# Shaping a nanobody against an MGMT family protein

A proline, following a run of acidic residues in a loop, is the landmark of this site on an MGMT family protein from Solirubrobacterales. Nearby lies a helix rich in alanine and other small residues. The binder is a nanobody, and every structure and change in binding described here comes from computation, not experiment.

Target sequence, possibly one domain of the protein: MAGSANDARIRAQVLDIVRRLQVGRLTTHQAIGDELDVPARYVAYILSREDDPAVPVHRVVREDGSVGGGRRAAALRGALQVEGVPLDDRGRVTDLATRFERPVLDAESRADPATPPERSPLPER

Starting nanobody: EVQLVESGGGLVQPGGSLRLSCAASGRTISTFAFGWFRQAPGKGRELVASIGVVGSDTYYPDSVEGRFTISRDNAKRMVYLQMNSLRAEDTAVYYCAAVDIARPSNPTLYWGQGTQVTVSS

Co-folded model of the target and the binder:
Amino acid sequence: MAGSANDARIRAQVLDIVRRLQVGRLTTHQAIGDELDVPARYVAYILSREDDPAVPVHRVVREDGSVGGGRRAAALRGALQVEGVPLDDRGRVTDLATRFERPVLDAESRADPATPPERSPLPER
Amino acid sequence: EVQLVESGGGLVQPGGSLRLSCAASGRTISTFAFGWFRQAPGKGRELVASIGVVGSDTYYPDSVEGRFTISRDNAKRMVYLQMNSLRAEDTAVYYCAAVDIARPSNPTLYWGQGTQVTVSS
């Protein structure tokens, strides 16, 4: 979305956060929105428009563990499945709390310094 | 459409090594993510390794960390699982699974038929 300089900055910050998520780690649109002081729906919109497959948009889910809707939802659920993330019968992540990684901006992404990231240990299989 | 065929399974002594291969045919795999899963008798399938579109984006559960290594060769359309220091509890059928992250597919998740790994105690 082309808009203000602020919109371009927020988009860059969202993508920076998401690119750093590793296999088995998840965050939420709400958590990113809280870090950047934007609505979770705006974060979801930004990620829905990202079509670079190297950006792991499937590692950002809703607070209830569901992925975003639309044409990509099945592929995003499949990506979680091959990463060993368990899904329930409705396609929602069942162990989100143990995989959750709080978004943190680095100093070059700027804005306020965030508290150090809190990480849950990855679940054993 | 993509088809996955696993190979490299067999009978091995505890402490031994095996290398599993997953051959993908039908399409290039550059936009695919892969996982290796195993299923012992009477148990569900469990992930033992996964690799993202970026080949350094890997994950292992604690039960195999340090012993198993996943890798991919997109040019050869191959994904590998190197299994070292094998134990009796690693005995299972091993499956390769894949998903195309860039576009929807039917089925969404591709599975191979599996290859048996038996570690004799």
């Amino acid at each position: 979305m082309a808009g203000s300089a602020n919109d371009a900055r927020i988009r860059a910050q969202v993508l920076d956060i998401v690119r750093r998520l590793q296999v088995g780690r998840l965050t939420t649109h709400q958590a990113i929105g809280d870090e950047l002081d934007v609505p979770a729906r705006y974060v979801a919109y930004i990620l829905s428009r990202e079509d670079d497959p190297a950006v792991p948009v499937h590692r950002v889910v809703r607070e209830d563990g569901s992925v975003g809707g639309g044409r990509r939802a099945a592929a995003l659920r499949g990506a979680l499945q091959v990463e060993g993330v368990p899904l329930d019968d409705r396609g929602r992540v069942t162990d989100l709390a143990t995989r959750f990684e709080r978004p943190v901006l680095d100093a070059e992404s700027r804005a306020d310094p965030a508290t150090p990231p809190e990480r849950s240990p990855l679940p054993e299989r | 459409e993509v088809q996955l065929v696993e190979s490299g399974g067999g009978l091995v002594q505890p402490g031994g090594s095996l290398r599993l291969s997953c051959a993908a045919s039908g399409r290039t795999i550059s936009t695919f993510a892969f996982g290796w899963f195993r299923q012992a008798p009477g148990k569900g399938r469990e992930l033992v390794a996964s690799i993202g579109v970026v080949g350094s984006d890997t994950y292992y559960p604690d039960s195999v960390e340090g012993r198993f290594t996943i890798s991919r060769d997109n040019a050869k359309r191959m994904v590998y699982l190197q299994m070292n220091s094998l134990r009796a509890e690693d005995t299972a059928v091993y499956y390769c699974a894949a998903v195309d992250i860039a576009r929807p597919s039917n089925p969404t998740l591709y599975w191979g038929q599996g290859t048996q790994v038996t570690v004799s105690s």

Residues are numbered sequentially along each chain, not by an antibody scheme. Each design edits the best one so far, called the parent, and is compared with it. Edited residues always belong to the binder.

## 1. Tyr59Leu

Tyr59, in CDR2, rests against the target's Val23. With leucine in its place the design ranks about the same, and the parent is kept. Leucine also reaches Val23, which suggests that this contact needs nonpolar surface more than a ring or hydroxyl.

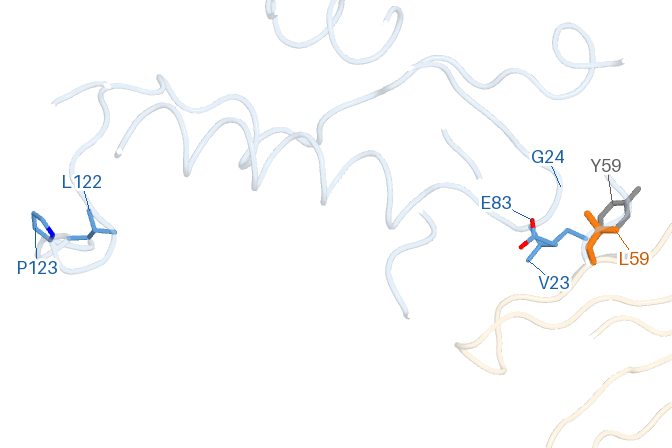
Tyr59Leu near the target's Val23 and Glu83, with the old side chain gray, the new one orange and target residues blue. Dashes in these pictures mark polar contacts in a single prediction; some don't hold up in repeat predictions, and the text doesn't count them.

## 2. Phe34Tyr and Leu109Gly

Phe34, in CDR1, grazes the target's Val82, while Leu109, in CDR3, lies against Gln81 and Val82. The pair of edits ranks far worse, and no reliable binding arrangement emerges. Glycine removes a packing side chain and loosens the backbone, while tyrosine adds a hydroxyl that may be hard to accommodate. Either could be responsible.

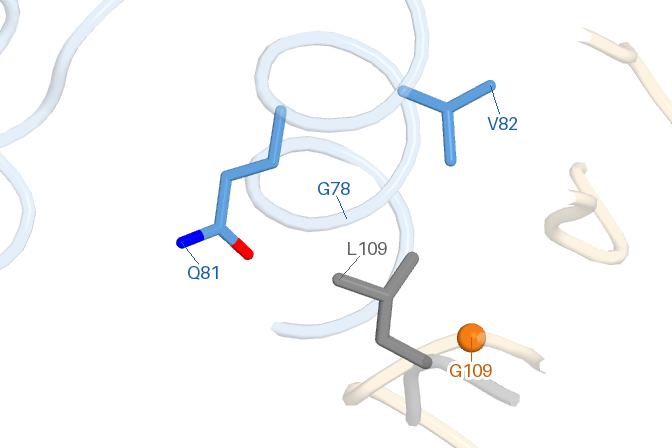
Leu109Gly beside the target's Gly78, Gln81 and Val82.

## 3. Ile101Leu and Thr108Glu

Both positions are in CDR3, where Ile101 touches the target's Pro53 and Ala79, and Thr108 touches Ala74. This design scores above the parent and replaces it.

Leu101 retains only the Pro53 contact, Glu108 finds no steady partner, and the binder's framework Leu47 gains contact with the target's Glu83. These changes do not clearly explain the gain, and neither edit can be credited alone.

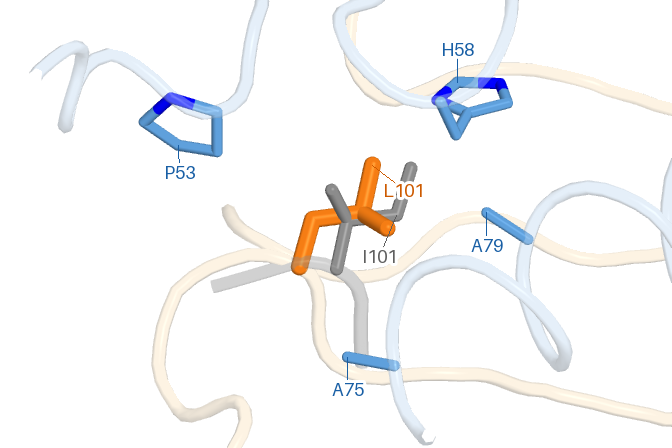
Ile101Leu with the target's Pro53, His58, Ala75 and Ala79.

## 4. Gly35Phe and Leu101Trp

Gly35, in CDR1, only brushes the target's Val82, and Leu101 sits against Pro53. Putting aromatic residues at both positions is predicted to be severely damaging, leaving the complex without a dependable model. A ring in place of glycine may crowd Val82 or the nanobody's own neighboring residues, but this design cannot separate that effect from the tryptophan's.

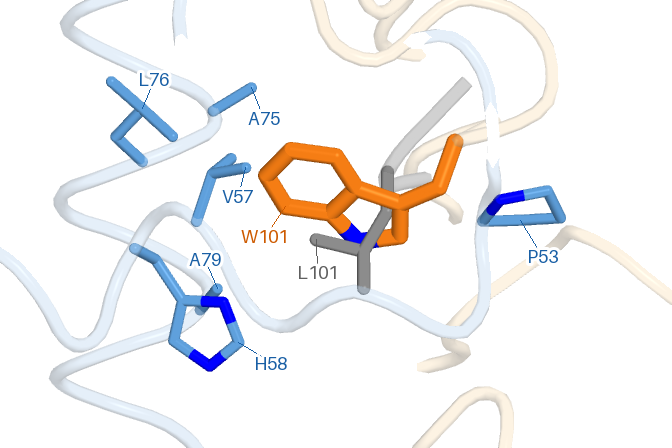
Leu101Trp among the target's Pro53, Val57, Leu76 and Ala79.

## 5. Val54Leu and Val99Leu

Val54, in CDR2, makes slight contact with the target's Ala54. Val99, in CDR3, lies along the target helix at Ala75, Gly78, Ala79 and Val82. Lengthening both valines gives a design that scores far below the parent and cannot be placed with confidence.

Small helix residues allow a close approach, so even an extra carbon at position 99 could push the partners apart. A contribution from position 54 remains possible.

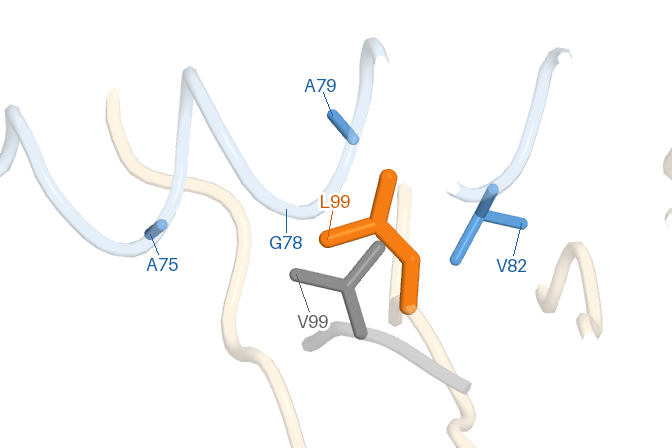
Val99Leu beside the target's Ala75, Gly78, Ala79 and Val82.

## 6. Asp57Glu

Asp57, in CDR2, forms a salt bridge with the target's Arg59 but also sits near the like charge of Glu83. Glutamate ranks better, and this design becomes the parent.

Glu57 keeps the bridge and packs against Val23, and the close approach to Glu83 disappears. The longer side chain probably lets the carboxylate reach the arginine with less repulsion. That apparently outweighs a lost contact between the binder's Val53 and the target's Ala54.

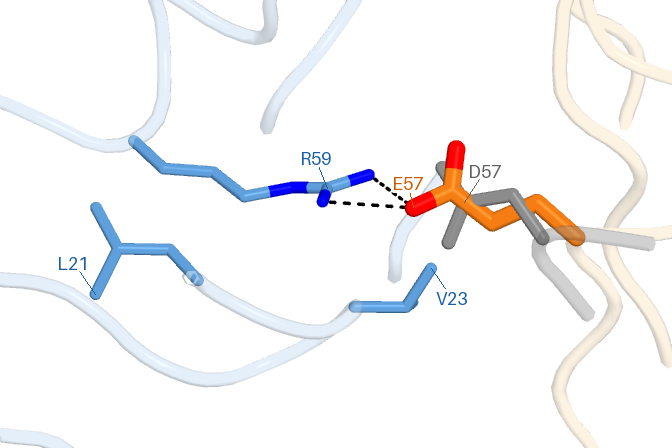
Asp57Glu with the target's Leu21, Val23 and Arg59.

## 7. Thr31Met

Thr31, in CDR1, packs against the target's Pro53. The methionine design ranks worse and is set aside. Met31 still touches the proline but gains no new partner, while the binder's Ser105 loses the target's Ala75. A long, flexible side chain may disturb the neighboring loop without adding useful packing.

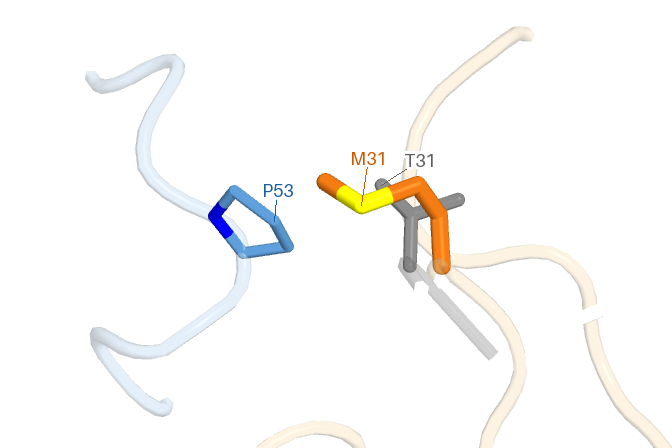
Thr31Met beside the target's Pro53.

## 8. Ser50Arg

Ser50, in CDR2, lightly touches the target's Val23, Val82 and Glu83. Arginine here is predicted to be highly damaging.

Arg50 packs on Val82 and hydrogen-bonds to the backbone of Gln81 and Val82, but the nanobody now sits differently on the target. The large side chain probably does not fit the original arrangement, and its new bonds do not make up for the move.

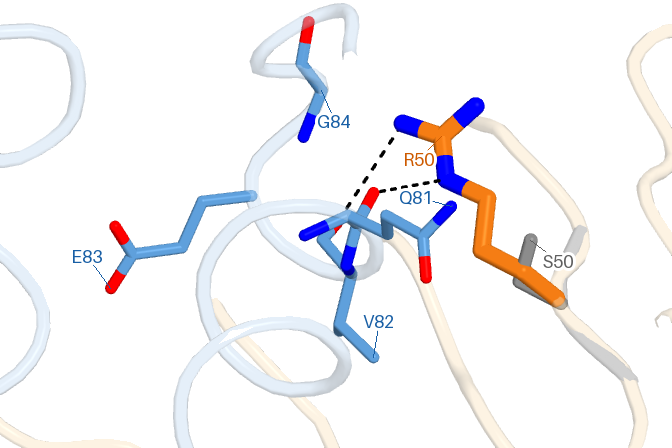
Ser50Arg near the target's Gln81, Val82, Glu83 and Gly84, with the old binder laid onto the new pose.

## 9. Glu57Pro and Leu109Gly

Glu57 contacts the target's Val23 and pairs with Arg59, while Leu109 in this parent rests on Gly78 and Gln81. The design scores far below the parent, with no trustworthy pose. Proline cannot form the salt bridge and constrains the backbone, and glycine gives up the leucine's packing. Both designs containing Leu109Gly fare badly, though each carries another edit.

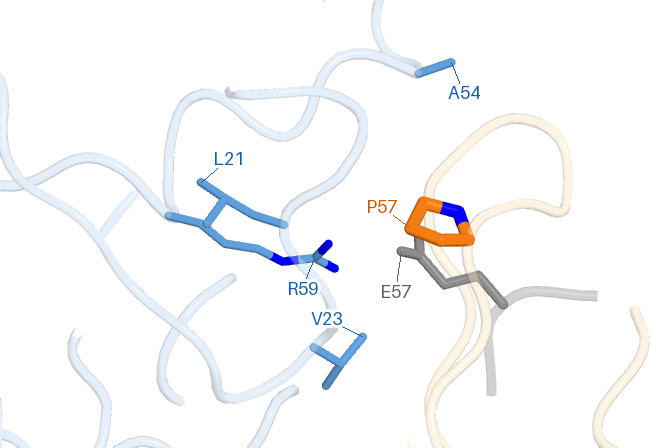
Glu57Pro with the target's Leu21, Val23, Ala54 and Arg59.

## 10. Gly35Val

Gly35, with its marginal contact to the target's Val82, now changes alone. Valine ranks far worse, and the binder's placement becomes uncertain. There seems to be little room for a side chain here, whether because of the target or the nanobody's own fold. Such crowding could also account for design 4.

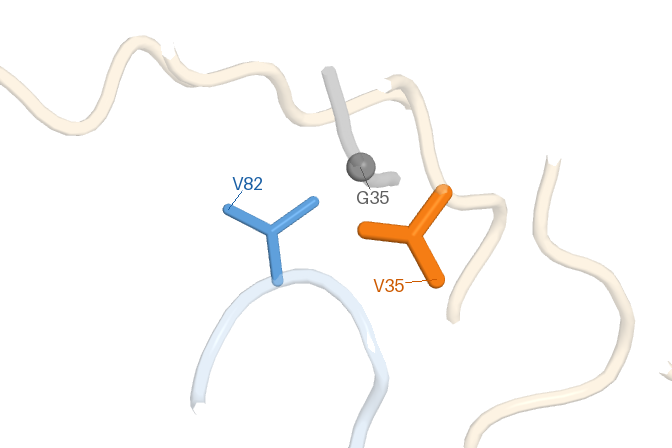
Gly35Val beside the target's Val82.

## 11. Glu57Phe

This edit puts an aromatic ring in place of the glutamate that meets the target's Val23 and Arg59. The prediction is that it does serious damage.

Phe57 hardly reaches Val23, and the salt bridge is gone. Elsewhere, the binder's Ser105 loses the target's Ala75, and Glu108 loses a hydrogen bond it makes to Gln81 in the parent. Together with designs 6 and 9, this suggests that position 57 needs a well-placed negative charge.

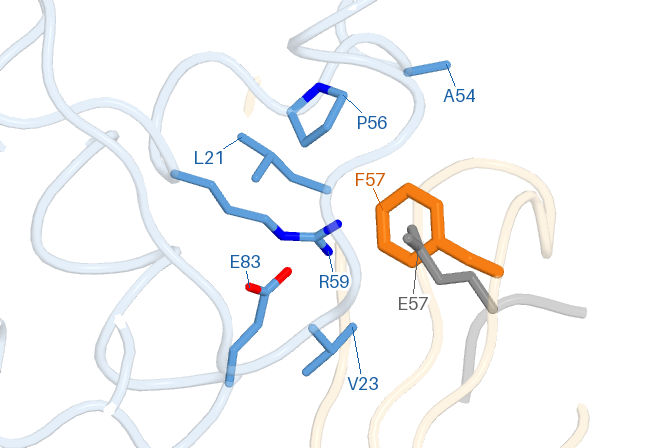
Glu57Phe among the target's Val23, Pro56, Arg59 and Glu83.

## 12. Ser50Asp and Leu101Val

Ser50 skims the target's Val23, Val82 and Glu83, and Leu101 in this parent contacts both Pro53 and Ala79. Together the edits rank far worse and yield no convincing complex. Aspartate may be repelled by Glu83, and valine may be too short to span the leucine's partners, but the two effects cannot be told apart.

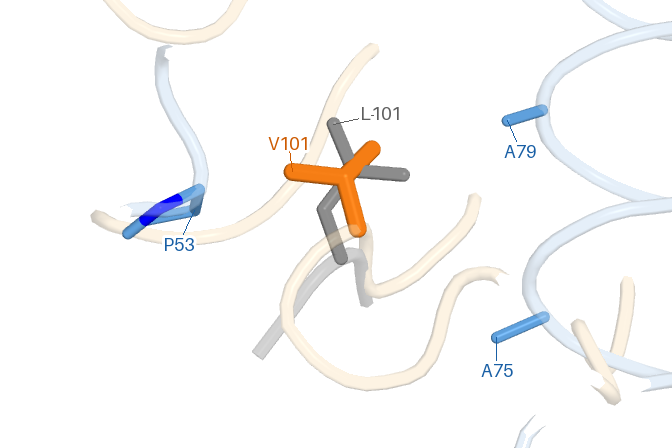
Leu101Val with the target's Pro53, Ala75 and Ala79, the variant laid onto the earlier design's pose.

## 13. Ser50Thr and Leu101Glu

The same positions change again: Ser50 beside the target's Val82, and Leu101 against Pro53 and Ala79. This combination scores far below the parent, and its pose is unresolved. Glutamate brings a charge to a nonpolar patch near the acidic loop, which is a plausible cost. Threonine's extra methyl group may also crowd position 50.

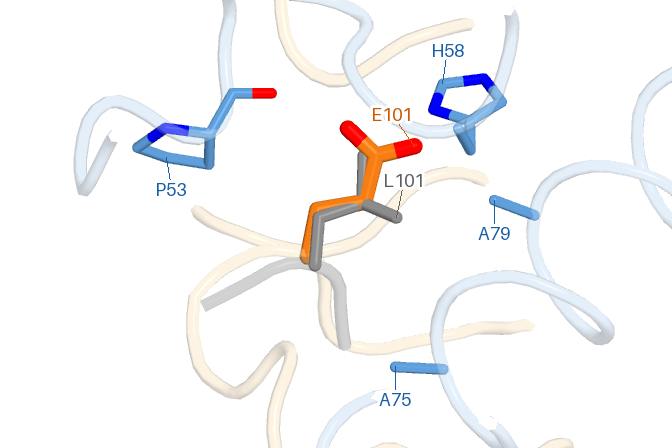
Leu101Glu with the target's Pro53, His58, Ala75 and Ala79, the variant laid onto the earlier design's pose.

## 14. Leu101Ser

Here the leucine touching the target's Pro53 and Ala79 is the only residue changed. Serine ranks far worse, and the model does not settle on a binding arrangement. A small polar side chain presumably leaves this nonpolar patch uncovered, implying that the interface depends on hydrophobic bulk at position 101.

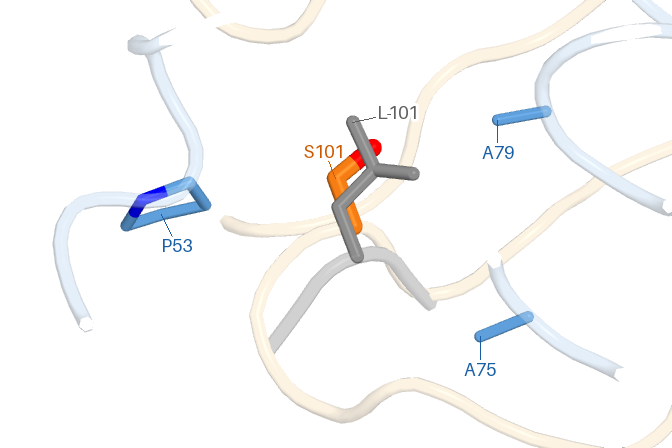
Leu101Ser with the target's Pro53, Ala75 and Ala79, the variant laid onto the earlier design's pose.

## 15. Leu101Trp and Asn106Ser

Leu101 contacts the target's Pro53 and Ala79, whereas Asn106, also in CDR3, has no consistent partner. The pair is predicted to be advantageous, and both edits are kept.

Trp101 keeps the leucine's contacts and extends to the target's Asp52, Val55, Val57, Arg72, Ala75 and Leu76. Ser106 only grazes Ala74 and Ala75. The binder's Ser50 gains a hydrogen bond to the backbone of Val82, and its Ala102 meets Pro53. Lost are the contacts of binder residues Leu47, Ser105 and Leu109 with the target's Gly84, Ala75 and Gln81, respectively.

The broad indole ring appears to fill a pocket between loop and helices. It is the likelier source of the gain, although no design isolates it. This also points to Gly35Phe as the probable problem in design 4.

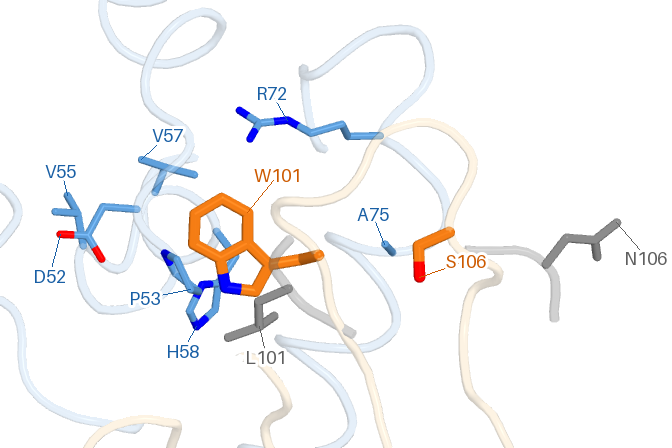
Leu101Trp and Asn106Ser with the target's Asp52, Pro53, Val55, Val57, Arg72 and Ala75.

## What the target asks of a binder

Design 15 is the best overall. It carries Asp57Glu, Ile101Trp, Asn106Ser and Thr108Glu, ranks far above the starting nanobody, and has a confidently predicted interface.

Final nanobody: EVQLVESGGGLVQPGGSLRLSCAASGRTISTFAFGWFRQAPGKGRELVASIGVVGSETYYPDSVEGRFTISRDNAKRMVYLQMNSLRAEDTAVYYCAAVDWARPSSPELYWGQGTQVTVSS

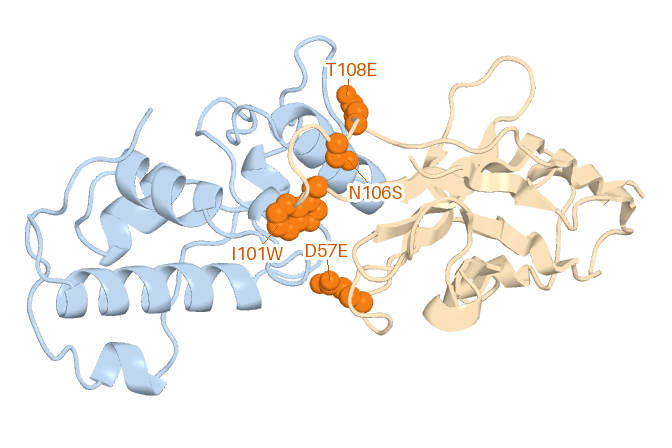
The final complex, with the target pale blue, the binder pale orange and side chains that differ from the start as orange spheres.

The predictions favor a large hydrophobic residue at binder position 101, with tryptophan the best seen, between the target's Pro53 and the helix bearing Ala75 and Ala79. They also favor glutamate at 57 to pair with the target's Arg59. In the final model the binder's Glu108 adds a salt bridge to Arg77 and a hydrogen bond to Gln81, though its separate value is untested.

Around these anchors, the models favor keeping the binder's Gly35 and Ser50 small near the target's Val82, and Thr31 compact against Pro53. Val99 and Leu109 supply nonpolar packing along the helix and seem worth keeping, on evidence from paired edits only. Tyrosine or leucine serves at binder position 59, against the target's Val23.

The changes to avoid, by prediction, are added bulk at 35 or 50, loss of the acid at 57, and a small or charged side chain at 101.